Student: The target is a ferredoxin family protein, and the binder is a nanobody, with residues numbered sequentially along each chain.
Target sequence: MSEEKLYAGIPRREIPWYPRINYELCIGCGQCYNFCPHGVYEWDEEKDRPVVVNPYECVIGCVACGKICDQDAISFPKKEEINDLIKRLREKYAHEKGGSGPGG
Starting nanobody: EVQLVESGGGVVQPGGSLRLSCAASGSISDFEYHAWYRQAPGKQRELVALINSDGYERSADSVKGRFTISRVNAKDTVYLQMNSLRPEDTALYYCYMIRDNLYTDDDYWGQGTLVTVSS

Tutor: Everything said here about structure and binding is what a structure prediction model expects, not a measurement, and real binding may differ.

Student: Take Y56->F in CDR2 with T104->D in CDR3. If you have time, could you check for me whether this double mutant gives the target a stronger partner than the starting design?

Tutor: No, an equivalent one is predicted, so the starting design remains the best design so far. Y56 has no steady contact with the target, while F56 rests against the target's P37. At 104, both threonine and aspartate only graze the target's K79. One extra greasy contact at the edge of the interface is probably too little to matter.

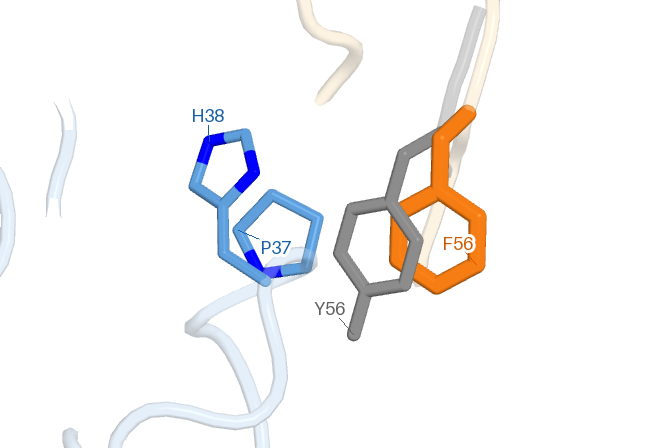
Close-up of Y56->F near the target's P37 and H38, with the old side chain gray, the new one orange and target residues blue. Dashes in these pictures mark polar contacts in a single prediction; the text goes by what most predictions agree on, which may be fewer bonds.

Student: Would N101->E plus T104->Q, both in CDR3, be a gain or a loss for binding to the target?

Tutor: A loss, by prediction, so N101 and T104 stay. N101 holds the target's K79 through a hydrogen bond from its own backbone, and T104 lies lightly against the same lysine. For the mutant, the model settles on no reliable pose, so the new contacts are unknown. Glutamate's negative charge might have been expected to suit a lysine, so the contacts don't explain this result, and the two mutations can't be separated.

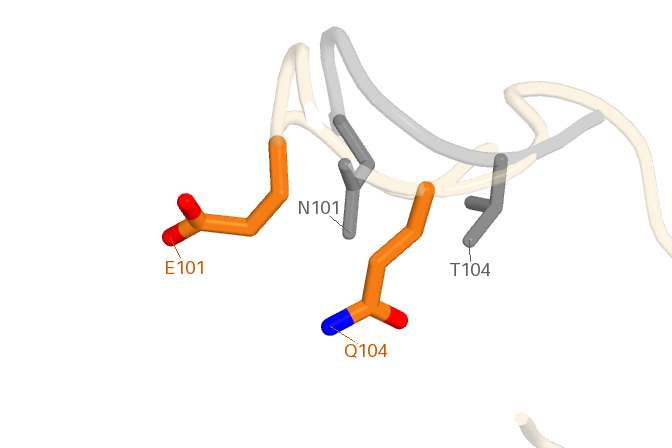
Close-up of N101->E and T104->Q, with no target residue near enough to be drawn.

Student: Tag the L102->K mutant, a single CDR3 mutation, with one of: better, worse, tie.

Tutor: Worse, as modelled, and L102 is kept. L102 is buried among the target's W17, I60, G61, K79, I82 and N83, and its backbone also hydrogen-bonds to N83. With K102 the model finds no dependable pose. The likely reason is charge: lysine puts a positive group into a largely greasy site that already has the target's own K79 beside it.

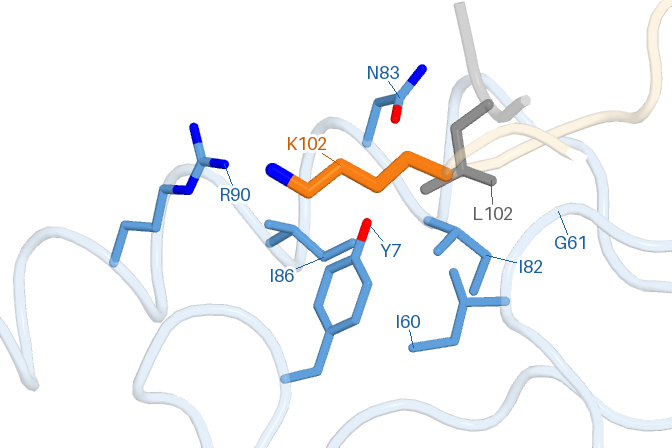
Close-up of L102->K, the variant laid onto the earlier design's pose, with the target's Y7, I60, G61, I82, N83, I86 and R90.

Student: Relative to the best design so far, is the mutant with D54->E in CDR2 and Y103->V in CDR3 a tighter or a looser binder of the target?

Tutor: Looser, according to the prediction, so neither mutation is carried forward. D54 has no steady contact with the target, whereas Y103 lies against the target's N83. The mutant has no trustworthy pose to inspect. Valine is smaller than tyrosine and lacks its ring and hydroxyl, so it probably covers N83 less well, though the pair doesn't prove that Y103 is responsible.

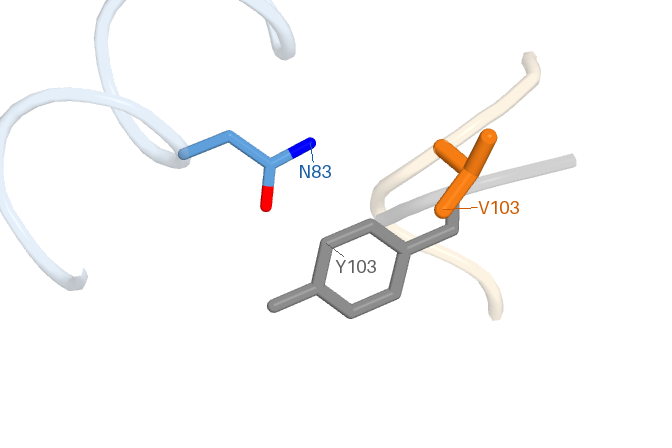
Close-up of Y103->V beside the target's N83.

Student: Should I prioritize L102->Q with D106->Q, both in CDR3, when choosing which binders to make?

Tutor: No, deprioritize it; binding is predicted to fall, and the starting design still leads. L102 fills the greasy site around the target's I60 and I82, while D106 touches nothing steadily. Again the model offers no reliable pose. Glutamine is uncharged but polar, which probably suits that site poorly. D106->Q comes along with it, so its share is unknown.

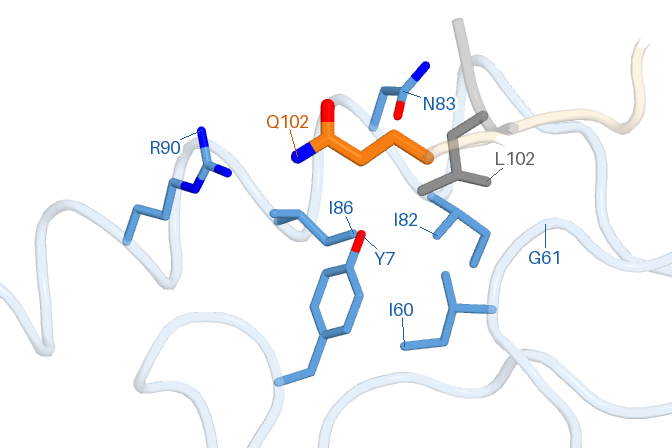
Close-up of L102->Q, the variant laid onto the earlier design's pose, with the target's Y7, I60, G61, I82, N83, I86 and R90.

Student: If you have time, could you check for me whether N52->M, in CDR2, gives the target a stronger partner than the best design so far?

Tutor: Yes, a much stronger partner is predicted, and M52 is carried forward. N52 only brushes the target's P37; M52 lies against both P37 and H38. Nearby, L50 now reaches P37 too, R45 gains a backbone hydrogen bond to the target's Q31, and D100 forms a salt bridge with the target's K67. Y33 gives up its contact with A64. The long, greasy methionine probably covers this patch better than a short, polar asparagine.

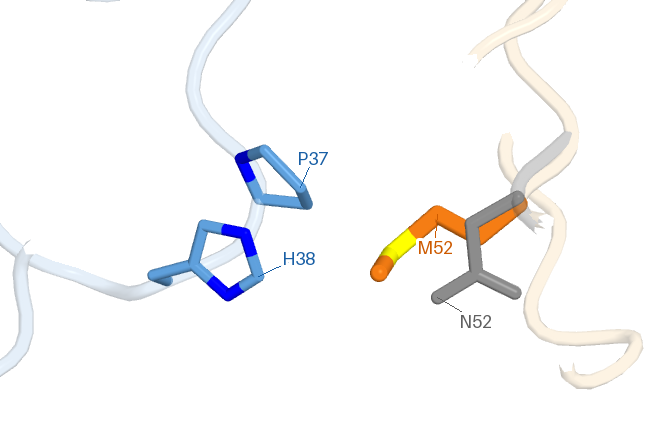
Close-up of N52->M, the old binder laid onto the new pose, with the target's P37 and H38.

Student: On that new best design, would D105->Q plus D107->N, in CDR3, be a gain or a loss for binding to the target?

Tutor: A loss is predicted, and both aspartates stay. D107 has a salt bridge with the target's K67; N107 still touches that lysine but can't pair with its charge. Q105 actually lies more firmly against the target's V63 and K67 than D105 does. The salt bridge from D100 to K67 disappears as well. Removing two negative charges near K67 and K79 is the probable problem, though the pair doesn't show which one matters more.

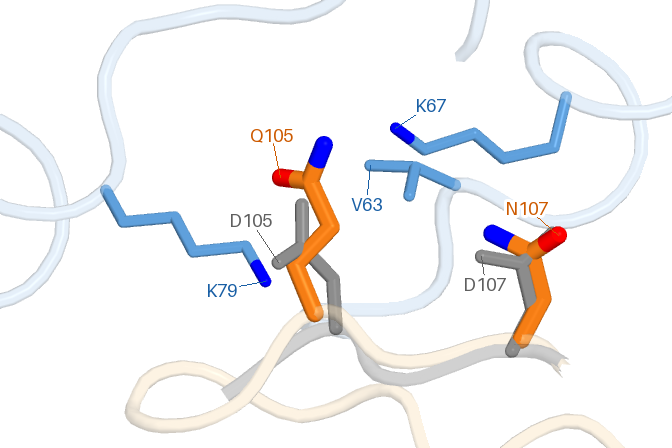
Close-up of D105->Q and D107->N with the target's V63, K67 and K79.

Student: Tag the mutant with Y96->H and T104->S, both in CDR3, with one of: better, worse, tie.

Tutor: Worse, in the model's estimate, so Y96 and T104 remain. Y96 lies against the target's I68, and H96 hardly reaches it. S104 keeps the backbone hydrogen bond to the target's K79 that T104 makes. Two contacts even appear elsewhere: L47 against F35, and a salt bridge from D105 to K79. They evidently don't compensate. Histidine's smaller, more polar ring is probably a poorer match for an isoleucine, but T104->S can't be ruled out as a contributor.

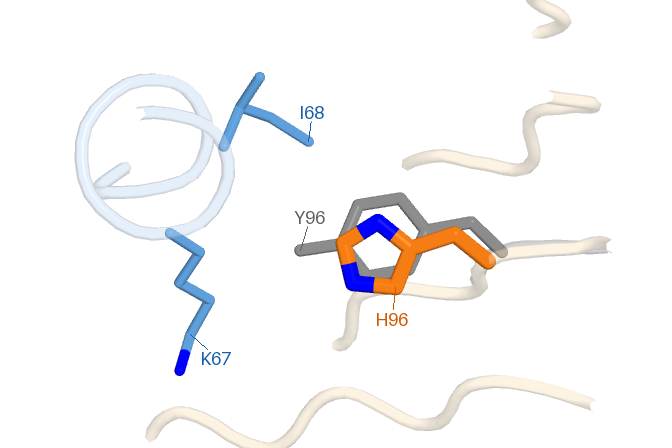
Close-up of Y96->H with the target's K67 and I68.

Student: Relative to the best design so far, is the mutant with R99->K and D100->T, in CDR3, a tighter or a looser binder of the target?

Tutor: Tighter, by prediction, and K99 and T100 are both carried forward. Residue 99 has no steady contact either way. D100 has a salt bridge with the target's K67 and side-chain hydrogen bonds to the backbone of V63 and A64. T100 gives up the salt bridge, bonds instead to the backbone of G61 and V63, and rests on C62. D105 gains a salt bridge with K79, while the backbone hydrogen bonds of L102 and T104 are lost, as is I98's contact with F35. With gains and losses this mixed, the contacts don't clearly explain the improvement, and neither mutation can claim it alone.

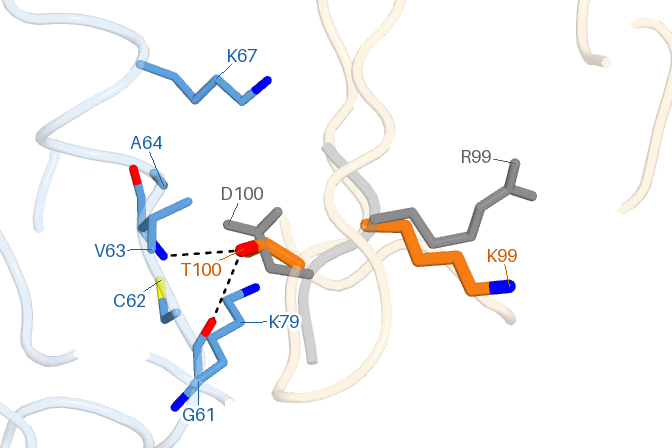
Close-up of R99->K and D100->T with the target's G61, C62, V63, A64, K67 and K79.

Student: Should I prioritize D107->Y, a single CDR3 mutation, when choosing which binders to make?

Tutor: No, deprioritize it; binding is expected to fall, and D107 stays. D107 both touches the target's K67 and forms a salt bridge with it. Y107 keeps the touch but loses the salt bridge, since tyrosine carries no negative charge. T104 regains a backbone hydrogen bond to K79, which isn't enough to offset the change. Because this mutation is alone, it supports a preference for aspartate here.

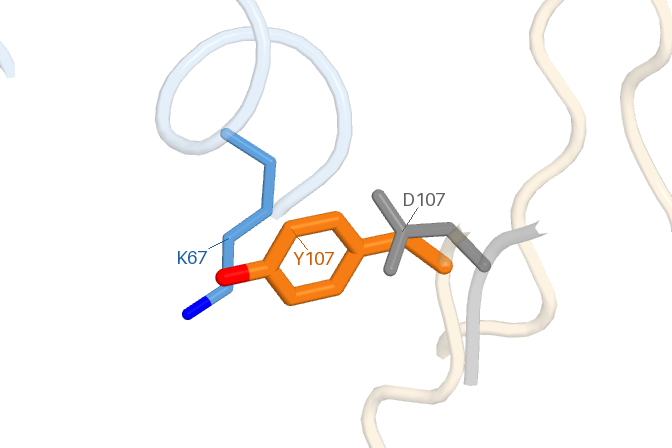
Close-up of D107->Y beside the target's K67.

Student: If you have time, could you check for me whether Y33->F in CDR1 with L102->F in CDR3 gives the target a stronger partner than the best design so far?

Tutor: No, a far weaker one is predicted, so Y33 and L102 are kept. Y33 rests on the target's F35, P37, C62 and A64 and hydrogen-bonds to H38. L102 sits among I60, G61, I82 and N83. The model gives no reliable pose for the mutant. F33 lacks the hydroxyl needed for that hydrogen bond, and F102 is greasy but bulkier than leucine, so it may not fit. Either could be at fault.

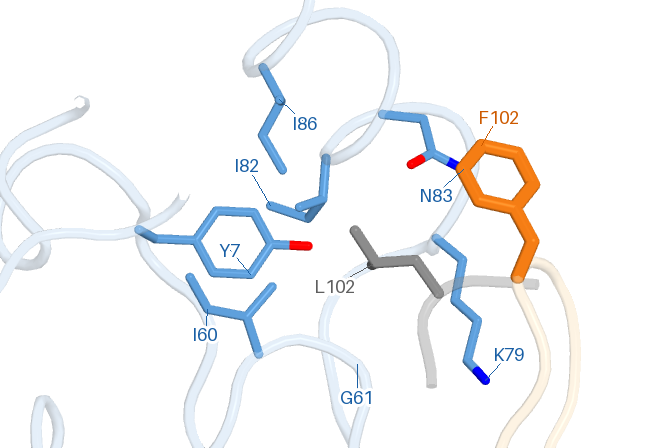
Close-up of L102->F, the variant laid onto the earlier design's pose, with the target's Y7, I60, G61, K79, I82, N83 and I86.

Student: Would R58->Y in CDR2 plus D105->E in CDR3 be a gain or a loss for binding to the target?

Tutor: A large loss, as modelled, and neither mutation is kept. R58's side chain hydrogen-bonds to the backbone of the target's N34 and F35; Y58 only rests against N34. E105 keeps the salt bridge with K79 and adds one with K67, so its contacts look no poorer. L102 gains W17, and L50 loses P37. The missing arginine hydrogen bonds are the likelier cause, but the pair leaves that unproven.

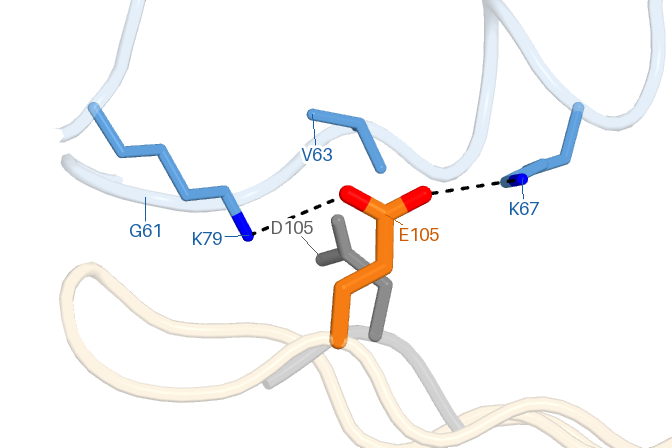
Close-up of D105->E with the target's G61, V63, K67 and K79.

Student: Tag the L102->N mutant, a single CDR3 mutation, with one of: better, worse, tie.

Tutor: Much worse, by prediction, so L102 stays. The leucine lies against the target's I60, G61, I82 and N83, and the asparagine mutant yields no dependable pose. Asparagine is shorter and polar, so it probably can't replace leucine's greasy contact with the two isoleucines.

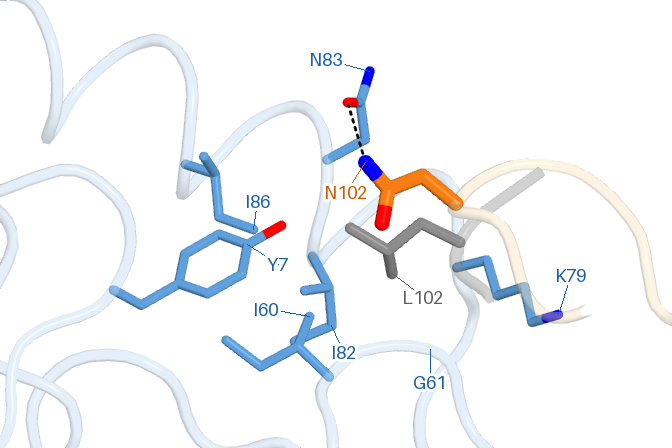
Close-up of L102->N with the target's Y7, I60, G61, K79, I82, N83 and I86.

Student: Relative to the best design so far, is the mutant with E32->D and H34->D, both in CDR1, a tighter or a looser binder of the target?

Tutor: Tighter, the model predicts, and D32 and D34 are carried forward. Neither position has a steady contact with the target before or after. The changes appear elsewhere: Y96 now also lies against the target's F35, and W109 reaches I68. Any effect of the new aspartates must therefore be indirect; the contacts don't show how it arises, or which mutation matters.

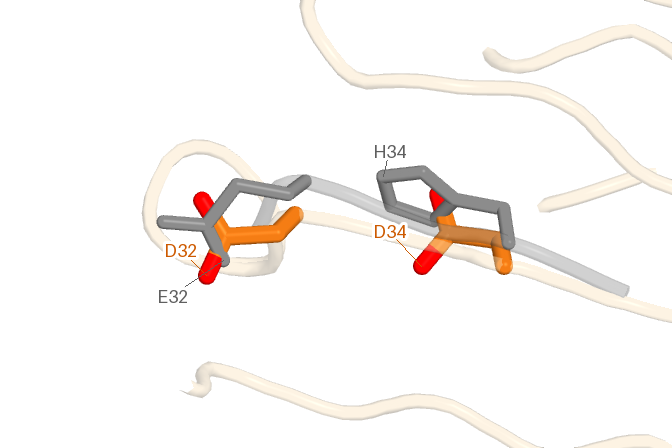
Close-up of E32->D and H34->D, with no target residue near enough to be drawn.

Student: Should I prioritize M52->Q in CDR2 with I98->E in CDR3 when choosing which binders to make?

Tutor: No, deprioritize it; binding is predicted to fall sharply, so M52 and I98 stay. M52 covers the target's P37 and H38, and I98 lies against A64 and K67. No reliable pose emerges for the mutant. Both mutations swap a greasy side chain for a polar or charged one, which probably costs contact with P37 and A64. How the loss divides between them is unknown.

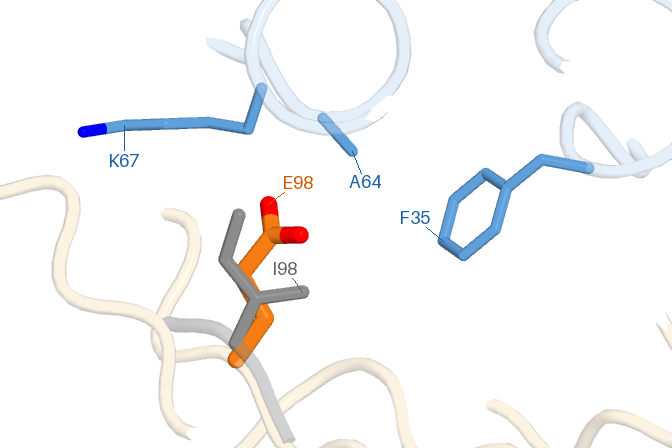
Close-up of I98->E, the variant laid onto the earlier design's pose, with the target's F35, A64 and K67.

Student: If you have time, could you check for me whether D105->Y, alone in CDR3, gives the target a stronger partner than the best design so far?

Tutor: No, a far weaker one is predicted, and D105 is retained. D105 rests on the target's V63 and forms a salt bridge with K79. The mutant has no trustworthy pose. Tyrosine is much larger and has no negative charge to offer K79, so lost charge pairing, crowding or both may be to blame.

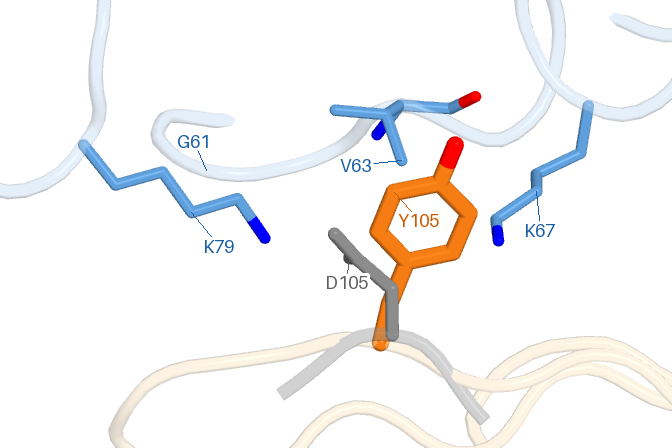
Close-up of D105->Y, the variant laid onto the earlier design's pose, with the target's G61, V63, K67 and K79.

Student: Would M52->L plus R58->Y, both in CDR2, be a gain or a loss for binding to the target?

Tutor: A loss is predicted, and both residues stay as they are. L52 still rests on the target's P37 but no longer on H38. Y58 loses R58's hydrogen bonds to the backbone of N34 and F35, along with its contact with P37, and merely grazes N34. L47 gains F35 and D105 gains K67, while W109 loses I68. The lost hydrogen bonds probably matter, but leucine's shorter reach may too.

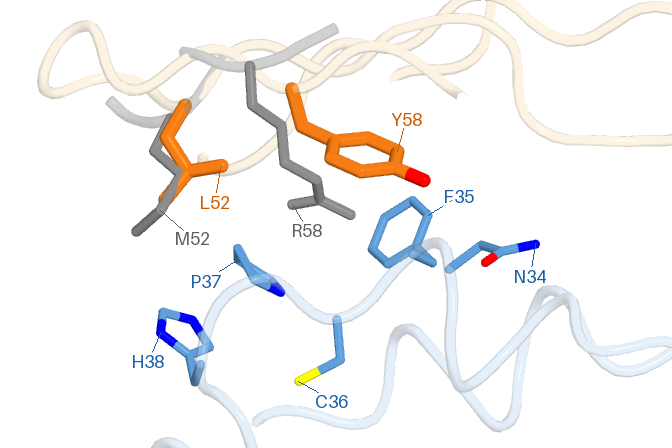
Close-up of M52->L and R58->Y with the target's N34, F35, C36, P37 and H38.

Student: Which design is the overall best, and what does this target want from a binder?

Tutor: The overall best carries E32->D, H34->D, N52->M, R99->K and D100->T, and is predicted to bind far better than the starting design.
Final nanobody: EVQLVESGGGVVQPGGSLRLSCAASGSISDFDYDAWYRQAPGKQRELVALIMSDGYERSADSVKGRFTISRVNAKDTVYLQMNSLRPEDTALYYCYMIKTNLYTDDDYWGQGTLVTVSS

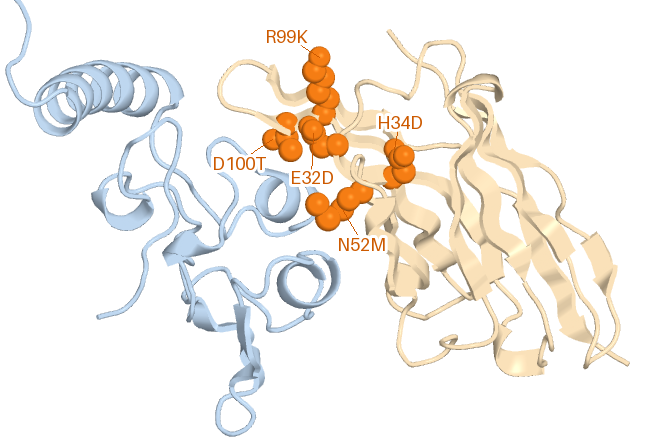
The whole final complex, target pale blue and binder pale orange, with the side chains that differ from the start as orange spheres.

Tutor: The predictions favor a greasy centre with polar and charged contacts around it. At 102, keep leucine against the target's I60, G61, I82 and N83: lysine and asparagine each fail alone, while glutamine and phenylalanine fail in pairs. At 52, methionine suits P37 and H38. It clearly beats asparagine, while leucine and glutamine do worse in combined mutants.

Near the target's lysines, aspartate is favored. D107 lies by K67, and tyrosine alone is worse there. D105 pairs with K79, and tyrosine alone is far worse. Negative charge isn't a universal answer, though: D100->T is part of an improvement despite losing a salt bridge.

Other positions are less certain, because their mutations came in pairs. R58 seems worth keeping for its hydrogen bonds to the backbone of N34 and F35, since both mutants with tyrosine there do worse. Y33, Y96 and I98 look like useful aromatic or greasy contacts, and N101 contributes through its backbone. The CDR1 aspartates and the K99 and T100 pair are best kept together until each is tested alone.

What to avoid, then, is polar or charged side chains at 102, loss of the aspartates at 105 and 107, and trading away M52 or R58 without good reason.